Engineer: What is the target?

Analyst: A DUF995 domain-containing protein from an Alphaproteobacteria bacterium. The site is mostly strands, with adjoining loops, and mixes acidic and aromatic side chains.

Engineer: The target sequence is MRLDIGGMTLALALCTAAPGASAQGVLKLAQAASPSESATAQRLVGVAAWNTLVGNSLTGKEDGETLVEYYAPDGTAKSMLGNEISTGKWALVGETICFQYSDQNEMECYKLEVMGNTVTFTDQKGTGTRYEILKGNPKGL

The binder, a nanobody numbered sequentially, starts as QVQLVESGGGLVQAEGSLRLSCLVSGDTSGIKFMGWYRQAPGKQREFVARIRPRHGTSYADSVRGRFTISKDNSKKTLYLQMGSLQPEDTAVYYCRLGGDDDYWGQGTQVTVSS

In silico complex, binder last:
């Protein structure tokens, strides 16, 4: 039976620099040191974060509907909102990731943070949106 | 703090066209999508079209192929190009910005005569 209650994804994926409560469990974590728990706590930003998403997907809720996005290595992005699928483009610009799903709209660029299985996209106004990472392309986008 | 002002409505004959504009002012932090809704007399407000930066555009089935939503960030303006208008498109059209916060404009009347 696999232990997946590593539950740690949460408290730590919040981009806080305050390790307070987590520090008090250090020895116990070492005893339960399954490789997956340690690996999932690492924080990635910028290009390093984006590289973990290329070839993978994300999911979340937007205005009551399920969103799934897939990011192909060739710069294609597919977005499924409910039953509606849109095709767009992604590109790295410095440490930001930029998207364009409609030729009539400008590219929109985001700062990226990955913590465990959670990714946060922060726009230029400082608005962050959090999603869960899905391995591969489960919706066949 | 955010204000939305619609314009471009009016009276038009069936099969005609109109372009609605929504001028956005104020701090749009927390906004994740923007769109158009409409309300005909005696009916509930209904979705017409929406832009989501992470998805692109969405349309109600009743307007797909006839209406086009777009935006111009430099002008802080959201547009709805309406073509092949029919009497059932008669309504007050509202601009909406949504996300962490939710804002509505005052509306602009579109009347399509046969």
């Amino acid at each position: 039976m696999r232990l997946d209650i590593g539950g740690m994804t949460l408290a730590l994926a919040l981009c806080t620099a305050a390790p307070g409560a987590s520090a008090q469990g250090v020895l116990k974590l070492a005893q339960a040191a399954s490789p997956s728990e340690s690996a999932t706590a690492q924080r990635l930003v910028g290009v390093a974060a984006w590289n973990t998403l290329v070839g993978n997907s994300l999911t979340g809720k937007e205005d009551g509907e399920t969103l799934v996005e897939y990011y192909a290595p060739d710069g294609t992005a597919k977005s499924m909102l409910g039953n509606e699928i849109s095709t767009g483009k992604w590109a790295l610009v410095g440490e930001t990731i930029c998207f364009q799903y409609s030729d009539q709209n400008e590219m929109e660029c985001y700062k990226l943070e990955v913590m465990g299985n959670t990714v946060t996209f922060t726009d230029q106004k400082g608005t962050g949106t959090r999603y869960e990472i899905l391995k591969g392309n489960p919706k066949g986008l | 703090q955010v204000q939305l002002v619609e314009s471009g409505g009016g009276l038009v004959q069936a099969e005609g066209s109109l372009r609605l504009s929504c001028l956005v002012s104020g701090d749009t932090s927390g906004i994740k999508f923007m769109g158009w809704y409409r309300q005909a007399p005696g009916k509930q407000r209904e979705f017409v079209a929406r832009i989501r930066p992470r998805h692109g555009t969405s349309y109600a089935d009743s307007v797909r192929g006839r209406f086009t939503i777009s935006k111009d960030n430099s002008k802080k303006t959201l547009y709805l190009q309406m073509g092949s208008l029919q009497p059932e498109d008669t309504a007050v059209y509202y601009c909406r910005l949504g996300g962490d916060d939710d804002y509505w404009g005052q509306g602009t009347q579109v009347t399509v005569s046969s």

How are its mutants judged?

Analyst: Every structure and binding outcome here is computed, not measured. Each mutant is compared with the parent, the best design so far.

Engineer: What do P53I and H55N do in CDR2?

Analyst: Predicted binding is stronger, so this becomes the parent. Pro53 lay against the target's Glu108; Ile53 meets Thr129 and hydrogen-bonds to Glu62 through its backbone, which proline's lack of an amide hydrogen may have hindered. His55 bonded to the target's Ser79 and Ser86, whereas Asn55 reaches Glu108 and the Glu106 backbone. Either substitution could be responsible.

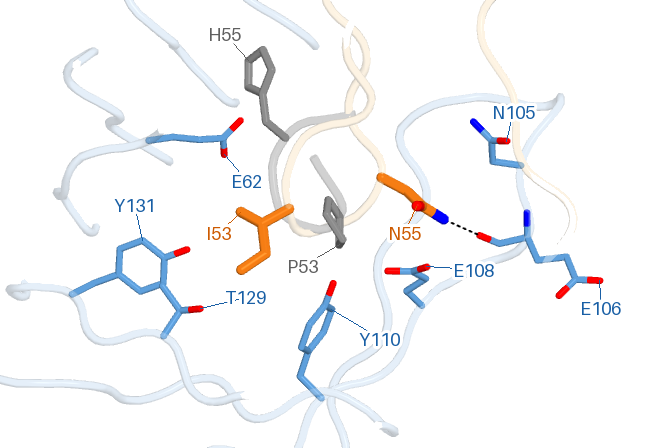
H55N and P53I near target Glu62, Glu106, Glu108 and Thr129, with the old binder laid onto the new pose, old side chains gray, new ones orange and target residues blue. Dashes in these pictures mark polar contacts in a single prediction; the discussion ignores those that don't recur across predictions.

Engineer: And R96L, in CDR3?

Analyst: It comes out far behind in the prediction. Arg96 forms a salt bridge with the target's Asp63, while leucine finds no lasting partner. That charge pair probably helps anchor the binder.

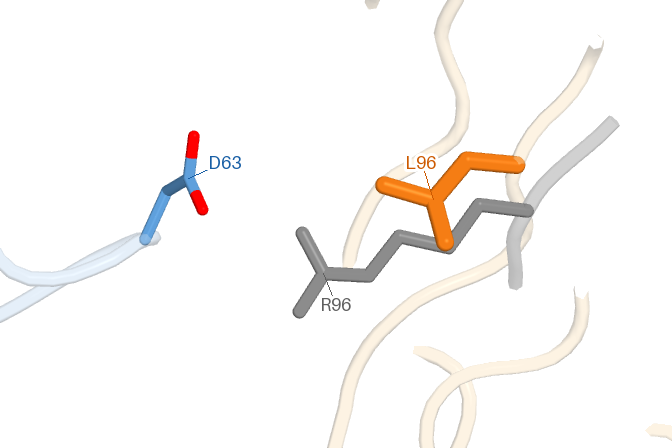
R96L beside target Asp63.

Engineer: What about T28E and S29L in CDR1, with R50N in CDR2?

Analyst: This mutant is predicted to bind more tightly, and all three carry forward. Glu28 rests against the target's Lys125, replacing a backbone hydrogen bond. Leu29 covers target Gly126 and Thr127, where serine made little contact. Asn50 gives up arginine's salt bridge to Asp63, so the closer CDR1 fit may supply the gain.

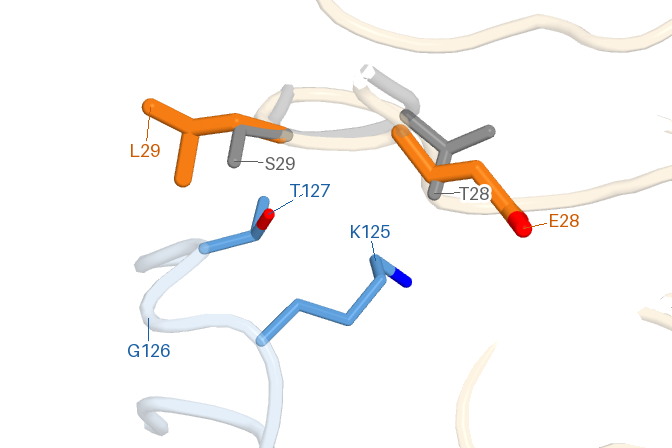
S29L and T28E by target Lys125, Gly126 and Thr127.

Engineer: L29F in CDR1 with G56K in CDR2?

Analyst: Predicted binding is much weaker. Unlike glycine, Lys56 forms salt bridges with the target's Glu62 and Glu69. But Phe29 trades leucine's packing for a backbone bond to Lys125, and neighboring CDR1 contacts disappear, perhaps outweighing the new charge pairs.

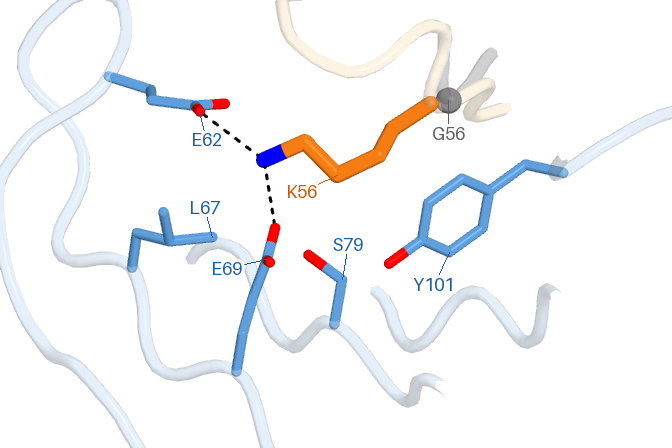
G56K among target Glu62, Glu69 and Tyr101.

Engineer: G30T in CDR1, plus I51P and N55R in CDR2?

Analyst: They fall far behind in the prediction, with no reliable placement on the target. In the parent, Gly30 bonds to target Thr127, Ile51 grazes Asn105, and Asn55 meets Glu108. Proline could distort CDR2, but the cause is unresolved.

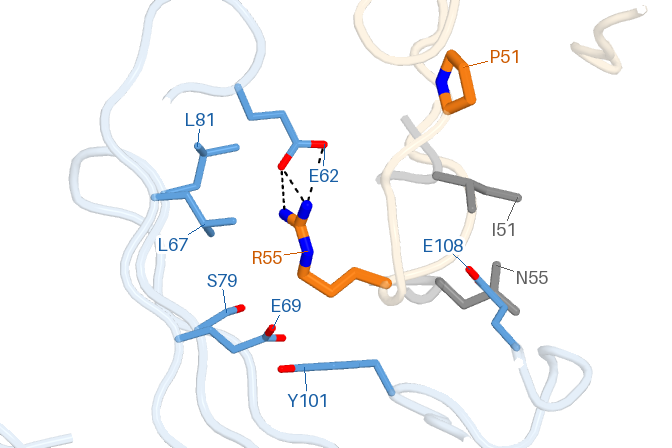
N55R and I51P with target Glu62, Glu69 and Glu108.

Engineer: How do N50R, R54G and S58R fare in CDR2?

Analyst: The mutant is predicted to bind more weakly. Arg50 regains the target's Asp63, and Arg58 replaces serine's hydrogen bond to Glu84 with salt bridges to Glu65 and Glu84. However, Arg54 filled a largely aromatic pocket of target Glu69, Phe99, Tyr110, Phe121 and Tyr131. Glycine leaves it empty, the likely cost.

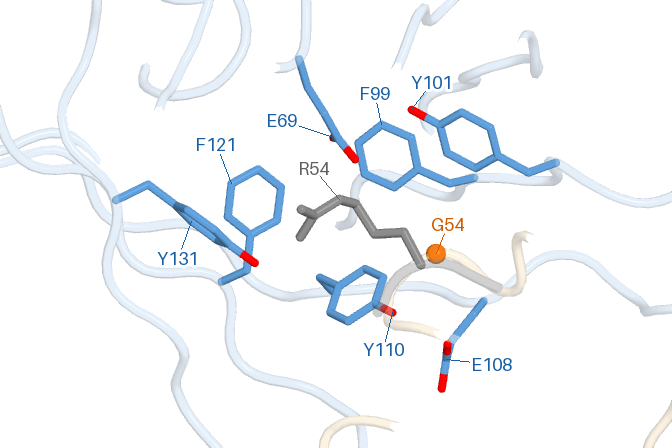
R54G amid target Glu69, Phe99, Tyr110, Phe121 and Tyr131.

Engineer: I31S and K32T in CDR1, with N55F in CDR2?

Analyst: Predicted binding is far weaker, and the modelled complex is too uncertain to explain why. The parent's Ile31 bonds through its backbone to target Lys125, Lys32 lies along Thr127 and Thr129, and Asn55 makes a side-chain hydrogen bond that phenylalanine cannot.

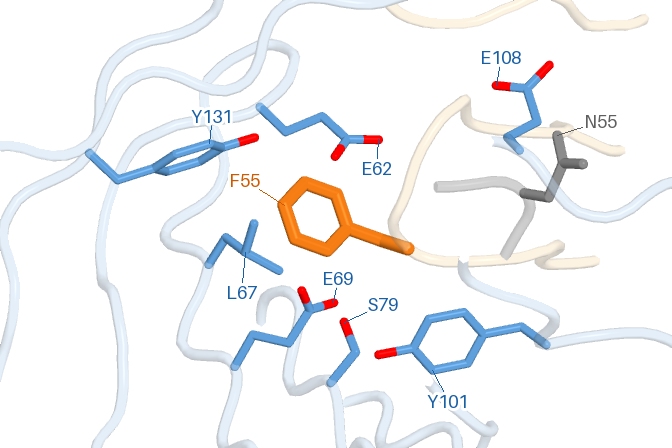
N55F near target Glu69, Tyr101 and Glu108, with the mutant laid onto the parent's pose.

Engineer: F33L in CDR1, with S58D and Y59V in CDR2?

Analyst: This comes out behind in the prediction. Phe33 spans the target's Glu62 and Asp63; leucine keeps only Asp63. Asp58 puts a negative charge beside target Glu84, where serine hydrogen-bonded, so repulsion may contribute. Binder position 59 makes little contact either way.

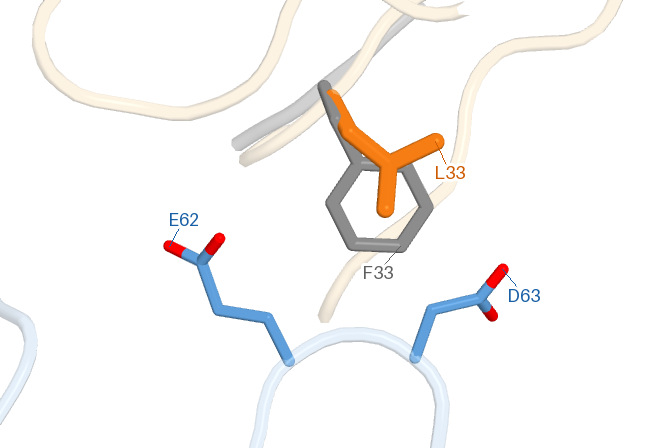
F33L beside target Glu62 and Asp63.

Engineer: G30R and I31R in CDR1, with R54K in CDR2?

Analyst: Predicted binding is about the same, so the parent stays. The new arginines lose the backbone bonds to target Thr127 and Lys125, suggesting these are not indispensable. Lys54 retains the Glu69 salt bridge and much of the aromatic packing, plausibly because it too has a long hydrocarbon stem.

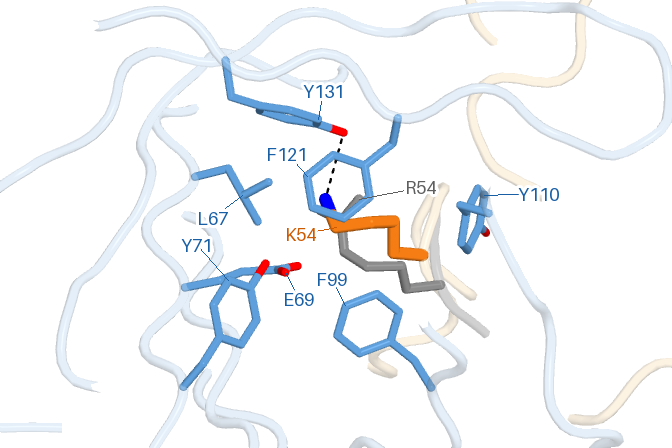
R54K among target Glu69, Phe99, Tyr110, Phe121 and Tyr131.

Engineer: F33Y alone, in CDR1?

Analyst: It draws level in the prediction and is not kept. The ring still covers the target's Glu62 and Asp63, and its hydroxyl's new bond to the Asp63 backbone brings no evident benefit.

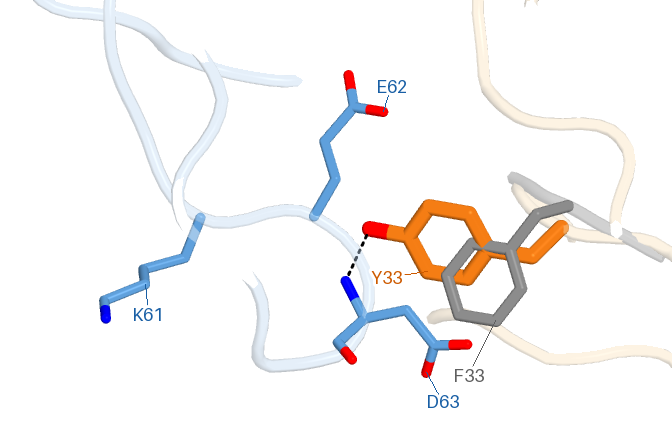
F33Y by target Lys61, Glu62 and Asp63.

Engineer: And F33Y with L29A in CDR1 and I51T in CDR2?

Analyst: Now predicted binding is weaker. Tyr33 repeats its contacts and was neutral alone, which points toward the other substitutions. Ala29 loses leucine's packing against target Gly126 and Thr127. Thr51, like isoleucine, only skims Asn105, though it could alter support for the loop.

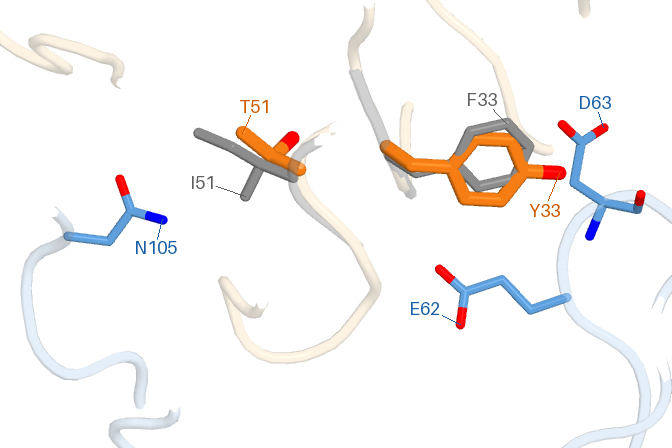
F33Y and I51T with target Glu62, Asp63 and Asn105.

Engineer: F33M in CDR1, with I51V and R52S in CDR2?

Analyst: This mutant is predicted to bind much more weakly, and no dependable arrangement emerges. It removes the Phe33 ring, trims the peripheral Ile51, and shortens Arg52, which reached the target's Glu62, Leu81 and Ser86. Their effects cannot be separated.

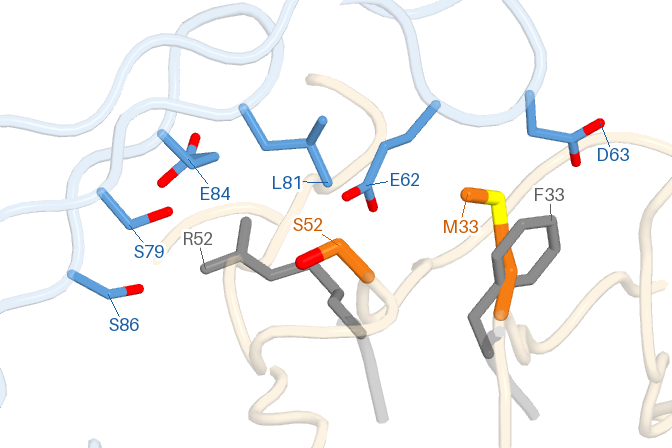
R52S and F33M near target Glu62, Asp63, Leu81 and Ser86.

Engineer: E28T and L29D in CDR1, with N55F in CDR2?

Analyst: They come out far behind in the prediction. The binder shifts, and positions 28 and 29 lose their hold on the target's Lys125 to Thr127 stretch. Phe55 lies against target Glu69 and Phe99 instead of Asn105 and Glu108, perhaps competing with binder Arg54 for the pocket.

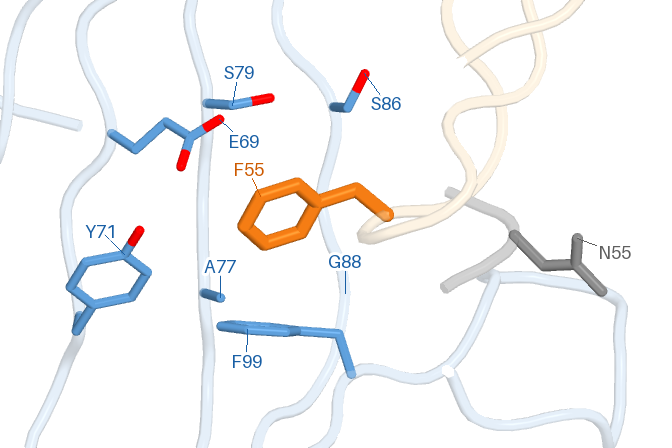
N55F near target Glu69 and Phe99, with the old binder laid onto the new pose.

Engineer: R54L alone, in CDR2?

Analyst: Predicted binding is stronger, making this the parent. Leucine contacts the same target pocket, from Glu69 to Tyr131, without arginine's salt bridge or hydrogen bonds. The pocket apparently values nonpolar filling over charge, which is costly to bury. Nearby, binder Arg52 gains bonds to the Ser79 and Glu84 backbones.

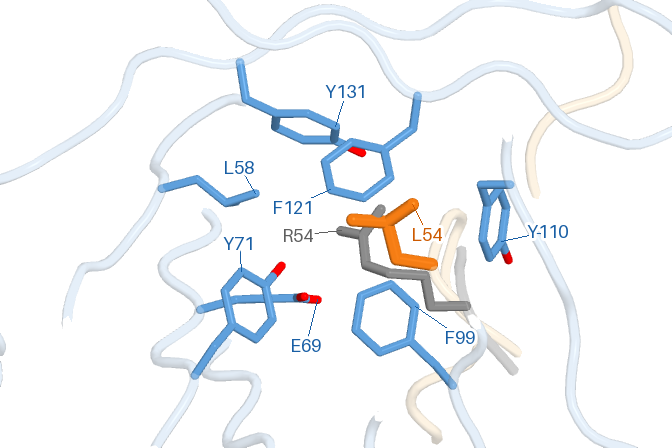
R54L amid target Leu58, Glu69, Phe99, Tyr110, Phe121 and Tyr131.

Engineer: L29Y in CDR1, with R52Y and G56H in CDR2?

Analyst: The combination is predicted to bind far more weakly. Tyr52 keeps contact with target Leu81 but loses arginine's bonds to Ser79 and Glu84. His56 adds bonds to Glu62 and Ser79 that glycine lacked. Tyr29 makes a backbone bond to Lys125, which leucine by now only brushed, yet neighboring CDR1 contacts vanish. Those losses probably dominate.

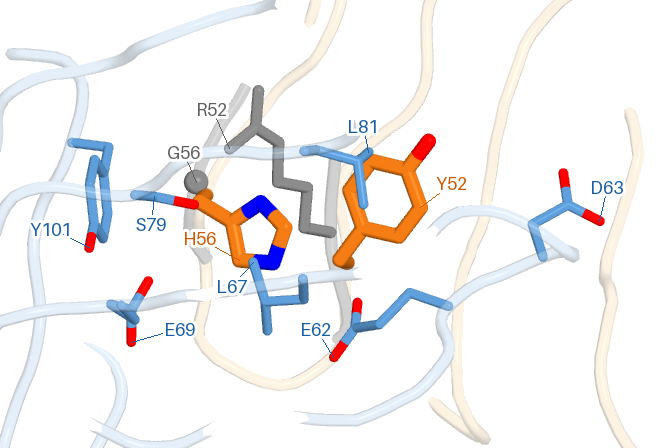
R52Y and G56H near target Glu62, Ser79, Leu81 and Tyr101.

Engineer: Which design is best overall?

Analyst: The one carrying T28E, S29L, R50N, P53I, R54L and H55N. Its modelled interface is confident, and it is predicted to bind far more tightly than the start.

Its sequence is QVQLVESGGGLVQAEGSLRLSCLVSGDELGIKFMGWYRQAPGKQREFVANIRILNGTSYADSVRGRFTISKDNSKKTLYLQMGSLQPEDTAVYYCRLGGDDDYWGQGTQVTVSS

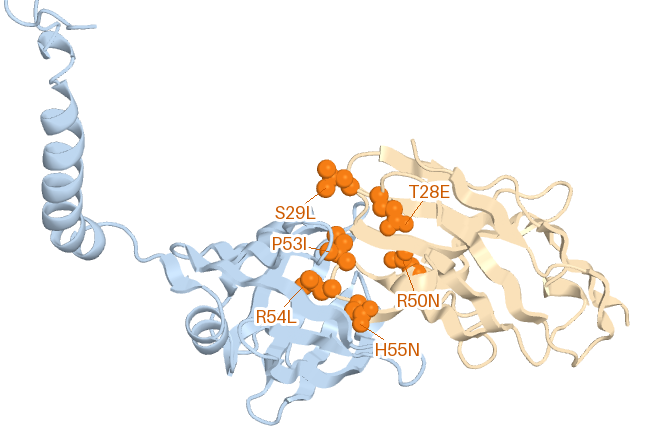
The final complex, with the target pale blue, the binder pale orange and side chains that differ from the start as orange spheres.

Engineer: What does this target want from a binder?

Analyst: The predictions favor an interface centered on CDR2, with nonpolar Leu54 filling the target's aromatic pocket. Around it, they favor Arg52 hydrogen-bonding to Ser79 and Glu84, Ile53 against Glu62, and small, polar Asn55 by Glu108. Positive side chains suit the acidic rim: binder Arg96 pairs with Asp63, and framework Arg64 and Lys71 with Glu84 and Glu108. CDR1 does best with Glu28 and Leu29 near target Lys125, and an aromatic ring at 33.

The clearest thing to avoid is losing Arg96. On weaker evidence, from combined substitutions, the predictions also disfavor emptying the pocket, replacing Arg52, bulky residues at binder positions 55 and 56, aromatics at 29, and an acid facing the target's Glu84.